# Design review: a helical minibinder against RecX

The surface in question is a mostly helical face of the target, greasy along much of its length and edged with positively charged and polar side chains. The target is the regulatory protein RecX from unclassified Candidatus Omnitrophota; RecX proteins are known as regulators of the recombinase RecA. The binder is a small helical protein of 63 residues.

Every structure here is a model, and every verdict on binding comes from a computed prediction about the interface, not from a measurement.

Target sequence: MTENENKASQFKQGYLYAVRLLTASKKSGEQLKKRLLDRGYGCELSEQILIQLQKQHLIDDEKLARDTALWAIEAKRFGRNRIAVELKKRGIAKKLVEDVLTSIDEVKERDTALNLGRDRWNRLKLVPLAKKQKRTYDYLVRRGFGFNLSREIIDDLRQESFENPRT

Starting binder sequence: MSEEDKEMFEKISPPELARMLFRVAGQAKENGHDDVVKALIYLLEEKDYRALFELIIFYEESQ

Modelled complex:
């Protein structure tokens, strides 16, 4: 096998490997690059494979970022801080992460936080007020809602409890 | 590719490979697996029939 035939064979092997990975789950260009390097294809060949995949739209970081954010919001009901973590884990560039976070509907994010906070609050009816506030606050922060938003939600829930103490 | 798959590729006739391609491309399109369809087209255009066969077998084994 000539050197040119060996390079062409390795390109096709790496290409097939990448397609197999994409069939299992969508990946960013950075995620695929790491997988190709780890598999031993080397930097130059890995970049050639990524260029071909980009040409075919088999990788599309903007679409992956939007789809990941939509999943995080709609299916997982995460706040913006957790969404940023999920995007970074997928190898999405910092600028694109910032663009996605800027596009988040703040009213919808607040409504989600309130509904989640209320559900948690109502499960803690037998817990003393101070502990209920802390546990609900910590829950909201763990889901990625901002500190100020989480505090506002706790204030709202406490006020709701005063207005309807038998619920 | 497994040794069994290599032996199968060596024995397959061009008409047989074409029938497998049509079947798998149709299945992939019906299932919404556009990435597989794009890859099949690319390998066909490159005339890389070994790689094409490998992708066909991979897809069928994953269904």
């Amino acid at each position: 096998m000539t050197e040119n035939e060996n390079k062409a064979s390795q390109f096709k092997q790496g290409y097939l490997y990448a397609v197999r990975l994409l069939t299992a789950s969508k990946k960013s260009g950075e995620q695929l690059k790491k997988r190709l390097l780890d598999r031993g294809y080397g930097c130059e060949l890995s970049e050639q494979i990524l260029i071909q995949l980009q040409k075919q739209h088999l990788i599309d970081d903007e679409k992956l970022a939007r789809d990941t954010a939509l999943w995080a919001i709609e299916a997982k009901r995460f706040g913006r801080n957790r969404i940023a973590v999920e995007l970074k884990k997928r190898g999405i560039a910092k600028k694109l992460v910032e663009d996605v976070l800027t596009s988040i509907d703040e009213v919808k994010e607040r409504d989600t936080a309130l509904n989640l906070g209320r559900d948690r609050w109502n499960r803690l009816k037998l817990v003393p007020l101070a502990k209920k506030q802390k546990r609900t606050y910590d829950y909201l922060v763990r889901r990625g809602f901002g500190f100020n938003l989480s505090r506002e939600i706790i204030d709202d829930l406490r006020q709701e409890s005063f207005e309807n103490p038998r619920t | 590719m497994s040794e069994e798959d290599k032996e199968m590729f060596e024995k397959i006739s061009p008409p047989e490979l074409a029938r497998m391609l049509f079947r798998v491309a149709g299945q992939a399109k019906e299932n919404g697996h556009d990435d597989v369809v794009k890859a099949l087209i690319y390998l066909l255009e490159e005339k890389d029939y070994r790689a094409l066969f490998e992708l066909i077998i991979f897809y069928e084994e994953s269904q």

On the target, the covered surface includes F11, K12, Q13, Y15, L16, V19, R20, L22 and T23 along one helical stretch, Q52 and Q56 on another, and H57 and L58 in the loop that follows. A binder needs nonpolar surface for the greasy part and suitable partners for K12, R20 and the glutamines. The starting design has no reliably predicted placement here, so its own contacts cannot be read. It serves as the first baseline, and each trial is compared with the baseline of its moment.

## Y42H/F58L

Y42 sits on the binder's helix 3 and F58 on helix 4. What either touches in the baseline is unknown. The mutations put a smaller, more polar ring at 42 and a branched aliphatic chain at 58.

Set against the baseline, the Y42H/F58L variant is predicted to be inferior, so the baseline stands. The new contacts are no clearer than the old. Both changes give up a large aromatic side chain, which may be the cost, but the pair cannot be separated.

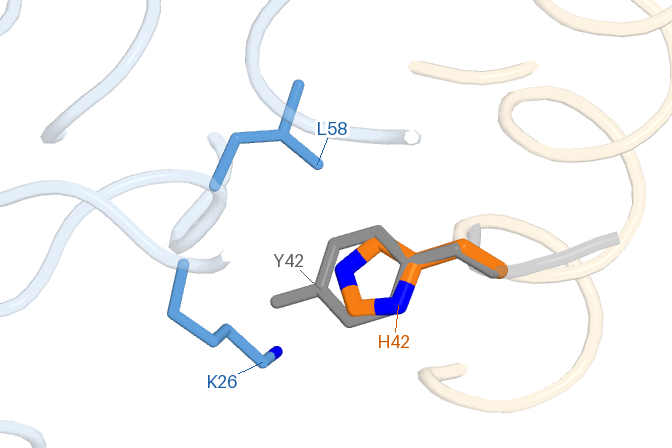
Close-up of Y42H, with the old binder laid onto the new pose: old side chain gray, new one orange, and target residues K26 and L58 blue. Throughout, dashed lines are the polar contacts of just the one model drawn; the description keeps to bonds found in a majority of the models.

## P15E/Y42W/D48E

P15 lies on helix 2, Y42 on helix 3 and D48 in a loop. Again the baseline shows no dependable contacts for them. The mutations add a negative charge at 15, enlarge the aromatic at 42 and lengthen the acid at 48.

P15E/Y42W/D48E is predicted to be unfavorable for binding, and the baseline is kept. With no trustworthy placement before or after, the contacts do not explain the result, and no one of the three mutations can be blamed.

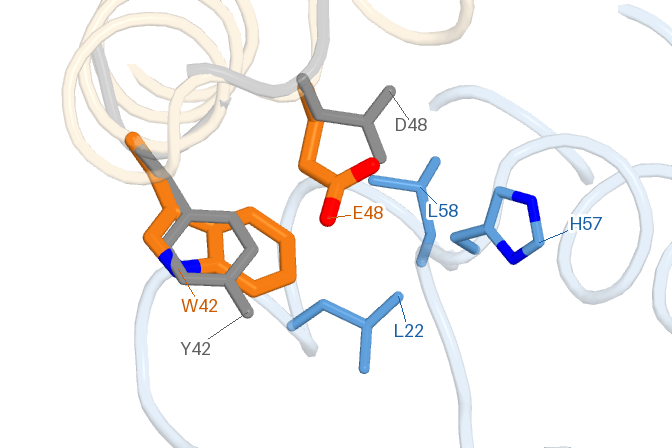
Close-up of Y42W and D48E, with the old binder laid onto the new pose and target residues L22, H57 and L58 shown.

## A39G/Y42W

A39 and Y42 are both on helix 3, about one helical turn apart. Here the small methyl group at 39 is removed while tryptophan replaces tyrosine at 42.

For the binder in complex with the target, the A39G/Y42W variant is predicted to be an affinity-reducing change. The baseline is unchanged. No contacts can be read with confidence; glycine does tend to loosen helices, which may contribute.

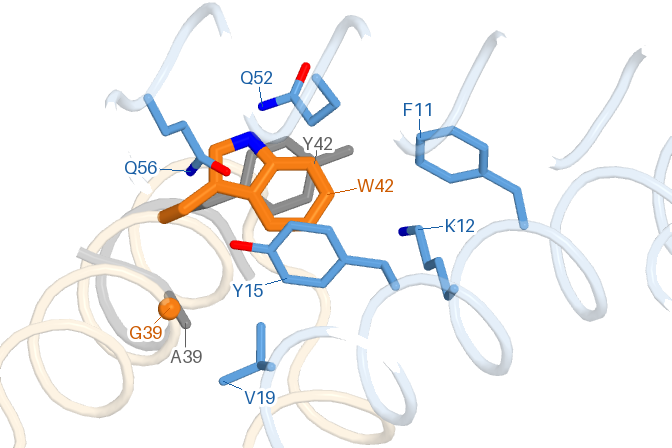
Close-up of A39G and Y42W beside target residues F11, K12, Y15, V19, Q52 and Q56.

## E3P/Y42W

Y42W returns, now joined by E3P near the start of helix 1. Neither original residue has a readable contact in the baseline.

The prediction flags a possible affinity gain for E3P/Y42W, and both mutations are carried into the new baseline. W42 now lies against the target's K12, Y15, Q52 and Q56, while P3 has no lasting contact with the target. The broad aromatic surface of tryptophan plausibly suits this mixed patch. Still, tryptophan at 42 was also present in two weaker variants, so E3P may matter in a way the contacts do not show.

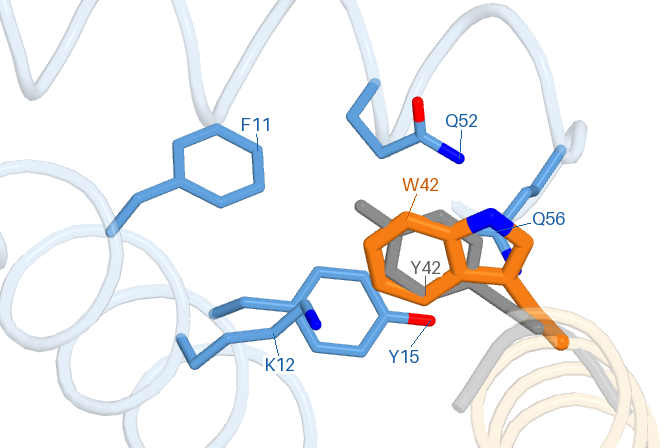
Close-up of Y42W with target residues F11, K12, Y15, Q52 and Q56.

## D35Y/F58T

With a readable interface, the baseline shows D35 on helix 3 forming a salt bridge with the target's K26 and resting against L58. F58 on helix 4 covers R20. The mutations exchange the acid for a bulky aromatic and the phenylalanine for a small polar residue.

The predicted effect of D35Y/F58T on binding is strongly negative, and the baseline stays. The placement is no longer dependable. Loss of the charge pair at 35 and of aromatic cover at 58 could both contribute, but the trial does not separate them.

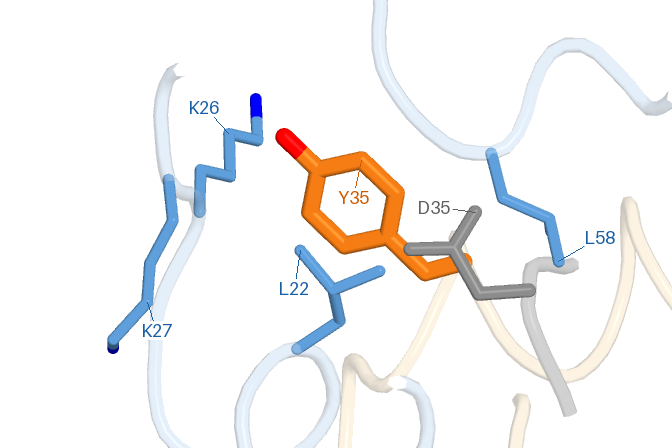
Close-up of D35Y with target residues L22, K26, K27 and L58.

## E46I

E46, toward the end of helix 3, makes only marginal contact with the target's K12. Isoleucine removes its negative charge and leaves a greasy side chain.

With E46I, binding is expected to decrease greatly relative to the baseline, which is retained. No reliable contacts remain to compare. Losing an acid near a lysine is unhelpful in principle, but so slight a contact does not account for so large a drop.

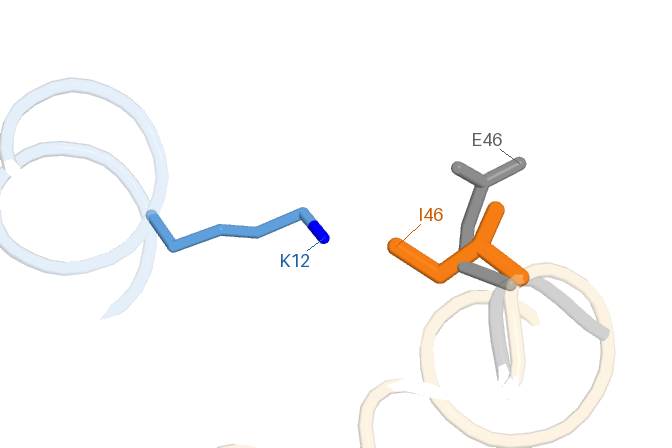
Close-up of E46I, with the variant laid onto the earlier design's pose near target residue K12.

## K38R/L43M

K38 on helix 3 uses its side chain to hydrogen-bond to the backbone of the target's Q56, and it also lies along L58. L43, on the same helix, covers K12. Arginine keeps the positive charge at 38, and methionine keeps a nonpolar chain at 43.

Set against the baseline, K38R/L43M is predicted to be inferior and is not carried forward. Its interface cannot be read reliably. Since charge and general polarity are preserved, the fit may depend on the exact size and shape of these side chains, though which one matters more is unresolved.

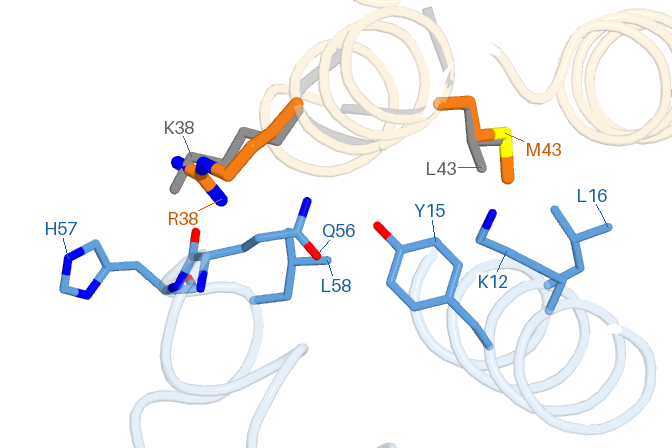
Close-up of K38R and L43M, with the variant laid onto the earlier pose and target residues K12, Y15, L16, Q56, H57 and L58 shown.

## A39L/E54T

A39 nestles against the target's Y15 and V19 from helix 3; E54 on helix 4 rests on L16. The mutations enlarge the first side chain and replace the second with a shorter, uncharged one.

A39L/E54T is predicted to be markedly unfavorable for binding, leaving the baseline in place. The new contacts are uncertain. Leucine may be too large for the space alanine fills, but the change at 54 came with it and could share the blame.

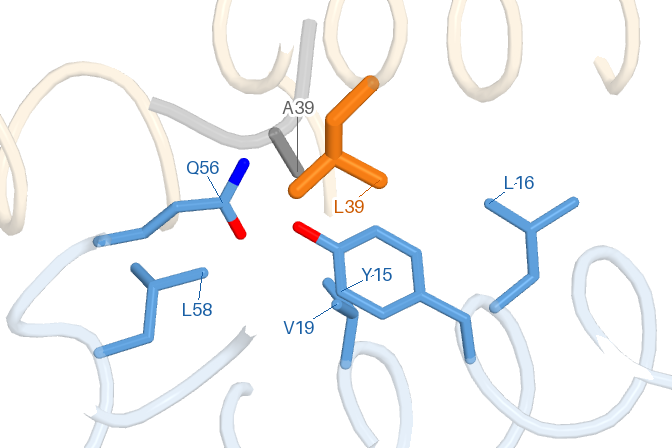
Close-up of A39L with target residues Y15, L16, V19, Q56 and L58.

## L43F

L43 covers K12 on the target. Phenylalanine keeps the position nonpolar but brings a larger, flat ring.

For the binder in complex with the target, L43F is predicted to be a strongly affinity-reducing change. The baseline keeps its leucine. No dependable placement is recovered, and the likeliest reading is that the ring's size or shape does not suit this spot. Here the mutation stands alone, so the loss belongs to it.

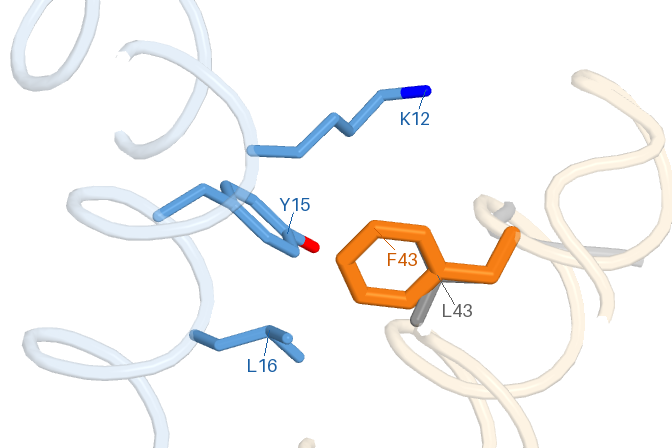
Close-up of L43F, with the variant laid onto the earlier pose beside target residues K12, Y15 and L16.

## L43F/D48E

L43F is tried again, this time with D48E. In the baseline, D48 in the loop forms a salt bridge with the target's K12, the same lysine that L43 covers. Glutamate keeps the charge on a longer chain.

The prediction flags a large possible affinity loss for L43F/D48E, and neither mutation is kept. The contacts again cannot be trusted. L43F alone already carries a heavy predicted cost, so this trial says little about D48E except that it does not rescue the design.

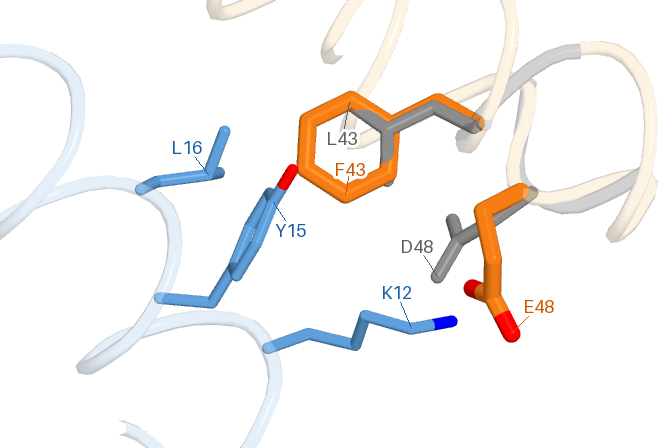
Close-up of L43F and D48E, with the variant laid onto the earlier pose and target residues K12, Y15 and L16 shown.

## K38N/A39D

These neighbors on helix 3 meet different parts of the target: K38 hydrogen-bonds through its side chain to the backbone of Q56 and lies along L58, while A39 meets Y15 and V19. The mutations shorten and neutralize the first and place a negative charge at the second.

The predicted effect of K38N/A39D is strongly negative, and the baseline remains. No reliable interface is left to read. An acid facing nonpolar V19 is a poor match and may contribute, as may the loss of lysine's longer reach.

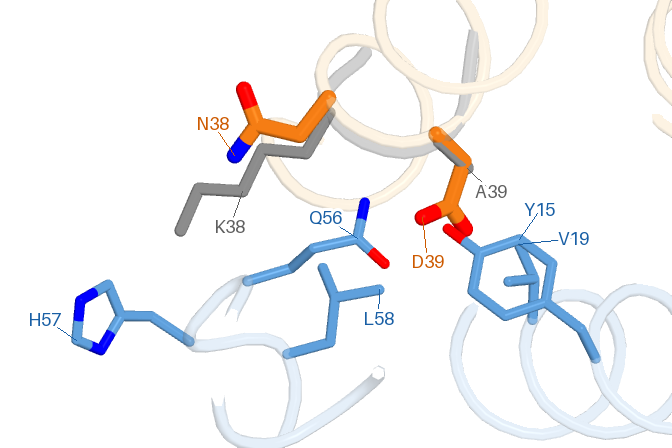
Close-up of K38N and A39D, with the variant laid onto the earlier pose and target residues Y15, V19, Q56, H57 and L58 shown.

## L43Y/F58Y

L43 covers the target's K12, and F58 covers R20. Tyrosine at both positions adds a ring at 43 and a polar hydroxyl group at 58.

With L43Y/F58Y, binding is expected to decrease greatly relative to the baseline, which is kept. The new contacts are unclear. The ring at 43 is a plausible cause, given how L43F fared; the effect of the hydroxyl at 58 is not isolated.

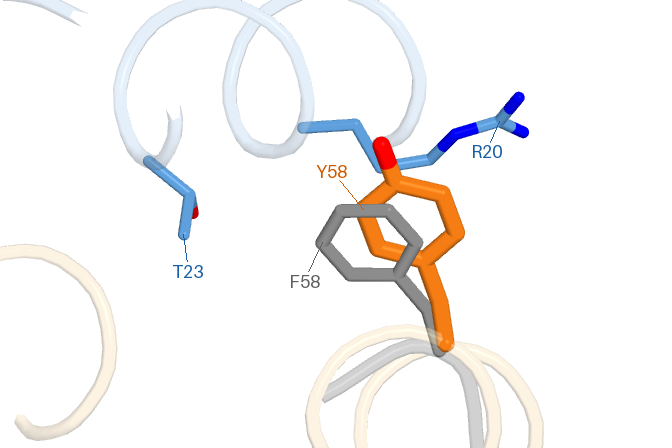
Close-up of F58Y, with the variant laid onto the earlier pose near target residues R20 and T23.

## F58W

F58 on helix 4 lies against R20 of the target. Tryptophan keeps the aromatic character and enlarges it.

Set against the baseline, the F58W variant is predicted to be far superior, and W58 joins the baseline. The new side chain covers both R20 and T23, and the binder's H33 also gains contact with T23. Larger aromatic surface is the probable reason, and as the only mutation, F58W earns the credit.

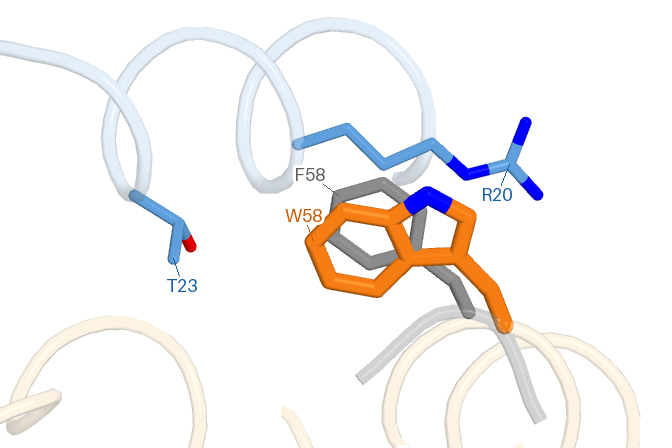
Close-up of F58W with target residues R20 and T23.

## A39G

A39 still sits against the target's Y15 and V19. Glycine removes its only side-chain carbon.

On its own, A39G is predicted to be unfavorable for binding, so the baseline keeps alanine. G39 has only marginal contact with Y15 and Q56, and contact with V19 is lost. The missing methyl group offers a simple explanation.

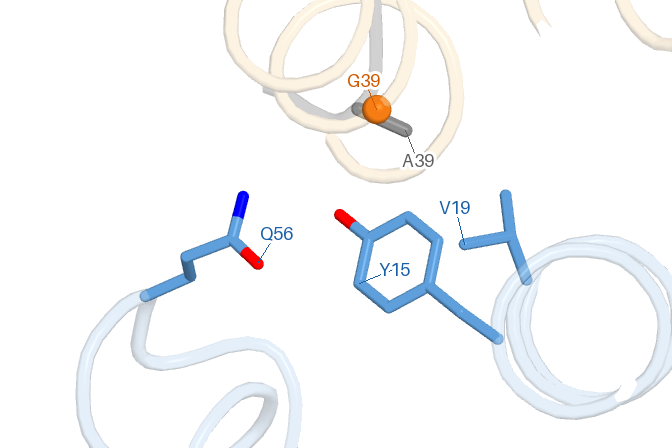
Close-up of A39G beside target residues Y15, V19 and Q56.

## K38V/L55A

K38 now hydrogen-bonds to the target's Q56 through its own backbone as well as through its side chain, and still lies along L58. L55 on helix 4 rests on L16. Valine removes the charge at 38, and alanine trims the nonpolar chain at 55.

For the binder in complex with the target, K38V/L55A is predicted to be a strongly affinity-reducing change, and the baseline holds. The resulting contacts are not dependable. Valine cannot make lysine's side-chain hydrogen bond, and alanine offers less greasy surface; either loss could matter.

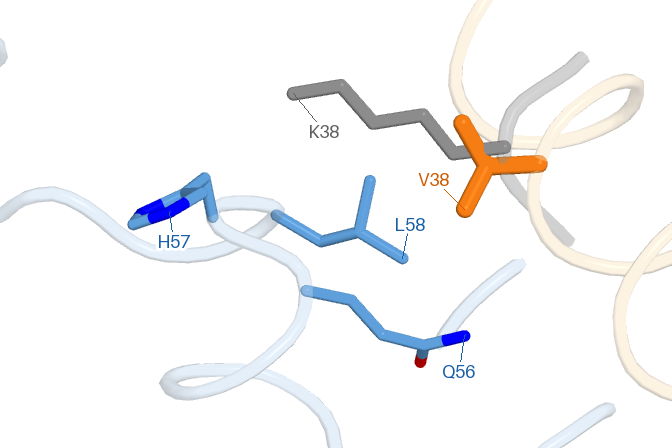
Close-up of K38V with target residues Q56, H57 and L58.

## D34E/D35A/A39G

All three positions are on helix 3. D34 has no lasting contact with the target, D35 rests against L58, and A39 meets Y15 and V19. The mutations lengthen the acid at 34, replace the acid at 35 with a small nonpolar residue and bring back glycine at 39.

The prediction flags a possible affinity gain for D34E/D35A/A39G, and all three enter the baseline. E34 now reaches L58, and A35 meets V19, L22 and L58. G39 again makes only marginal contact, while W42 gains F11 and L55 gains V19. A35's fit to a greasy patch is a likely contributor. Because A39G alone was predicted to cost binding, the other two mutations appear to compensate for it, though their shares are unknown.

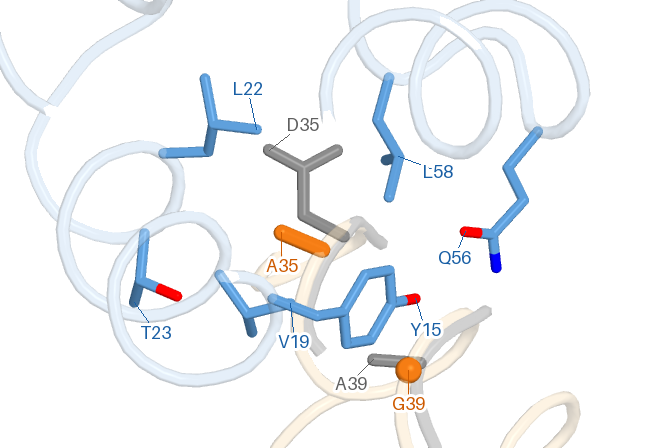
Close-up of D35A and A39G with target residues Y15, V19, L22, T23, Q56 and L58.

## L21K/L44F

L21 on helix 2 and L44 on helix 3 have no lasting contact with the target. The mutations put a charge at 21 and an aromatic ring at 44.

The predicted effect of L21K/L44F on binding is neutral, so neither is carried forward. Both new residues also lack steady target contacts, which fits the absence of a clear change.

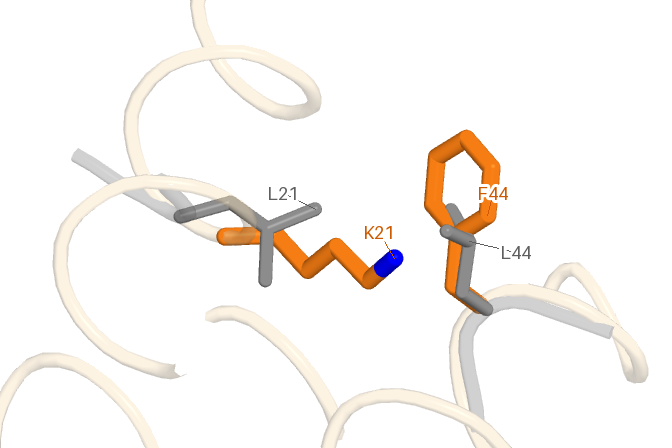
Close-up of L21K and L44F, with no target residue close enough to be drawn.

## The resulting design

The overall best is the baseline carrying E3P, D34E, D35A, A39G, Y42W and F58W. It is predicted to be far better than the starting design, with a confidently modelled interface.

Final binder sequence: MSPEDKEMFEKISPPELARMLFRVAGQAKENGHEAVVKGLIWLLEEKDYRALFELIIWYEESQ

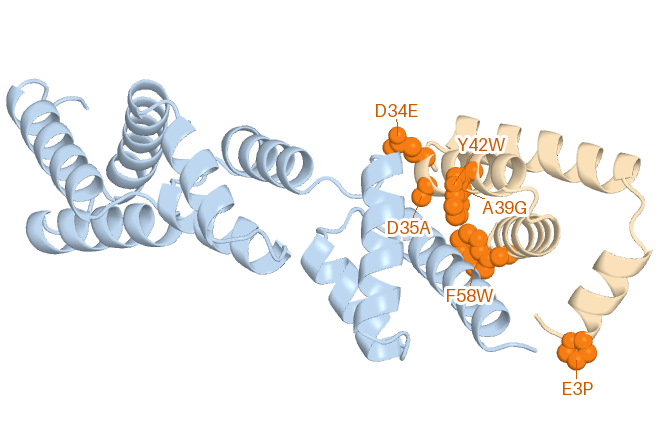
The whole final complex, with the target pale blue, the binder pale orange, and side chains that differ from the start shown as orange spheres.

## What this target wants from a binder

The predictions favor a broad aromatic anchor at each end of the interface. W58, covering the target's R20 and T23, has the clearest support: tryptophan alone brought a large predicted gain, while variants with leucine, threonine or tyrosine there all fell behind, each alongside another mutation. W42 covers F11, K12, Y15, Q52 and Q56 in the final model, but its benefit was never isolated from E3P.

Between these anchors, the predictions favor small or compact nonpolar residues. A35 suits V19, L22 and L58, with the caution that it arrived in a group. L43 over K12 is best left as leucine: phenylalanine alone was costly, and methionine and tyrosine did no better in combination. L55 adds greasy contact with L16 and V19. At 39, alanine is preferred over glycine when changed alone; glycine is tolerated in the final context, where restoring alanine remains untested. Leucine and aspartate there accompanied large predicted losses.

Polar contacts deserve equal care. Lysine at 38 hydrogen-bonds to the backbone of Q56 and lies along L58, and no variant replacing it improved the prediction, although each also changed another residue. D48 pairs with K12, and E54 hydrogen-bonds to Q13 while resting on L16; keeping both acids is the cautious choice. E46 should also stay, even though its weak contact does not explain the large predicted loss with isoleucine.

What to avoid, then, is a bulky ring at 43, a charge facing V19 from 39, and the loss of aromatic surface at 58. Positions 21 and 44, away from the target, offer little predicted leverage.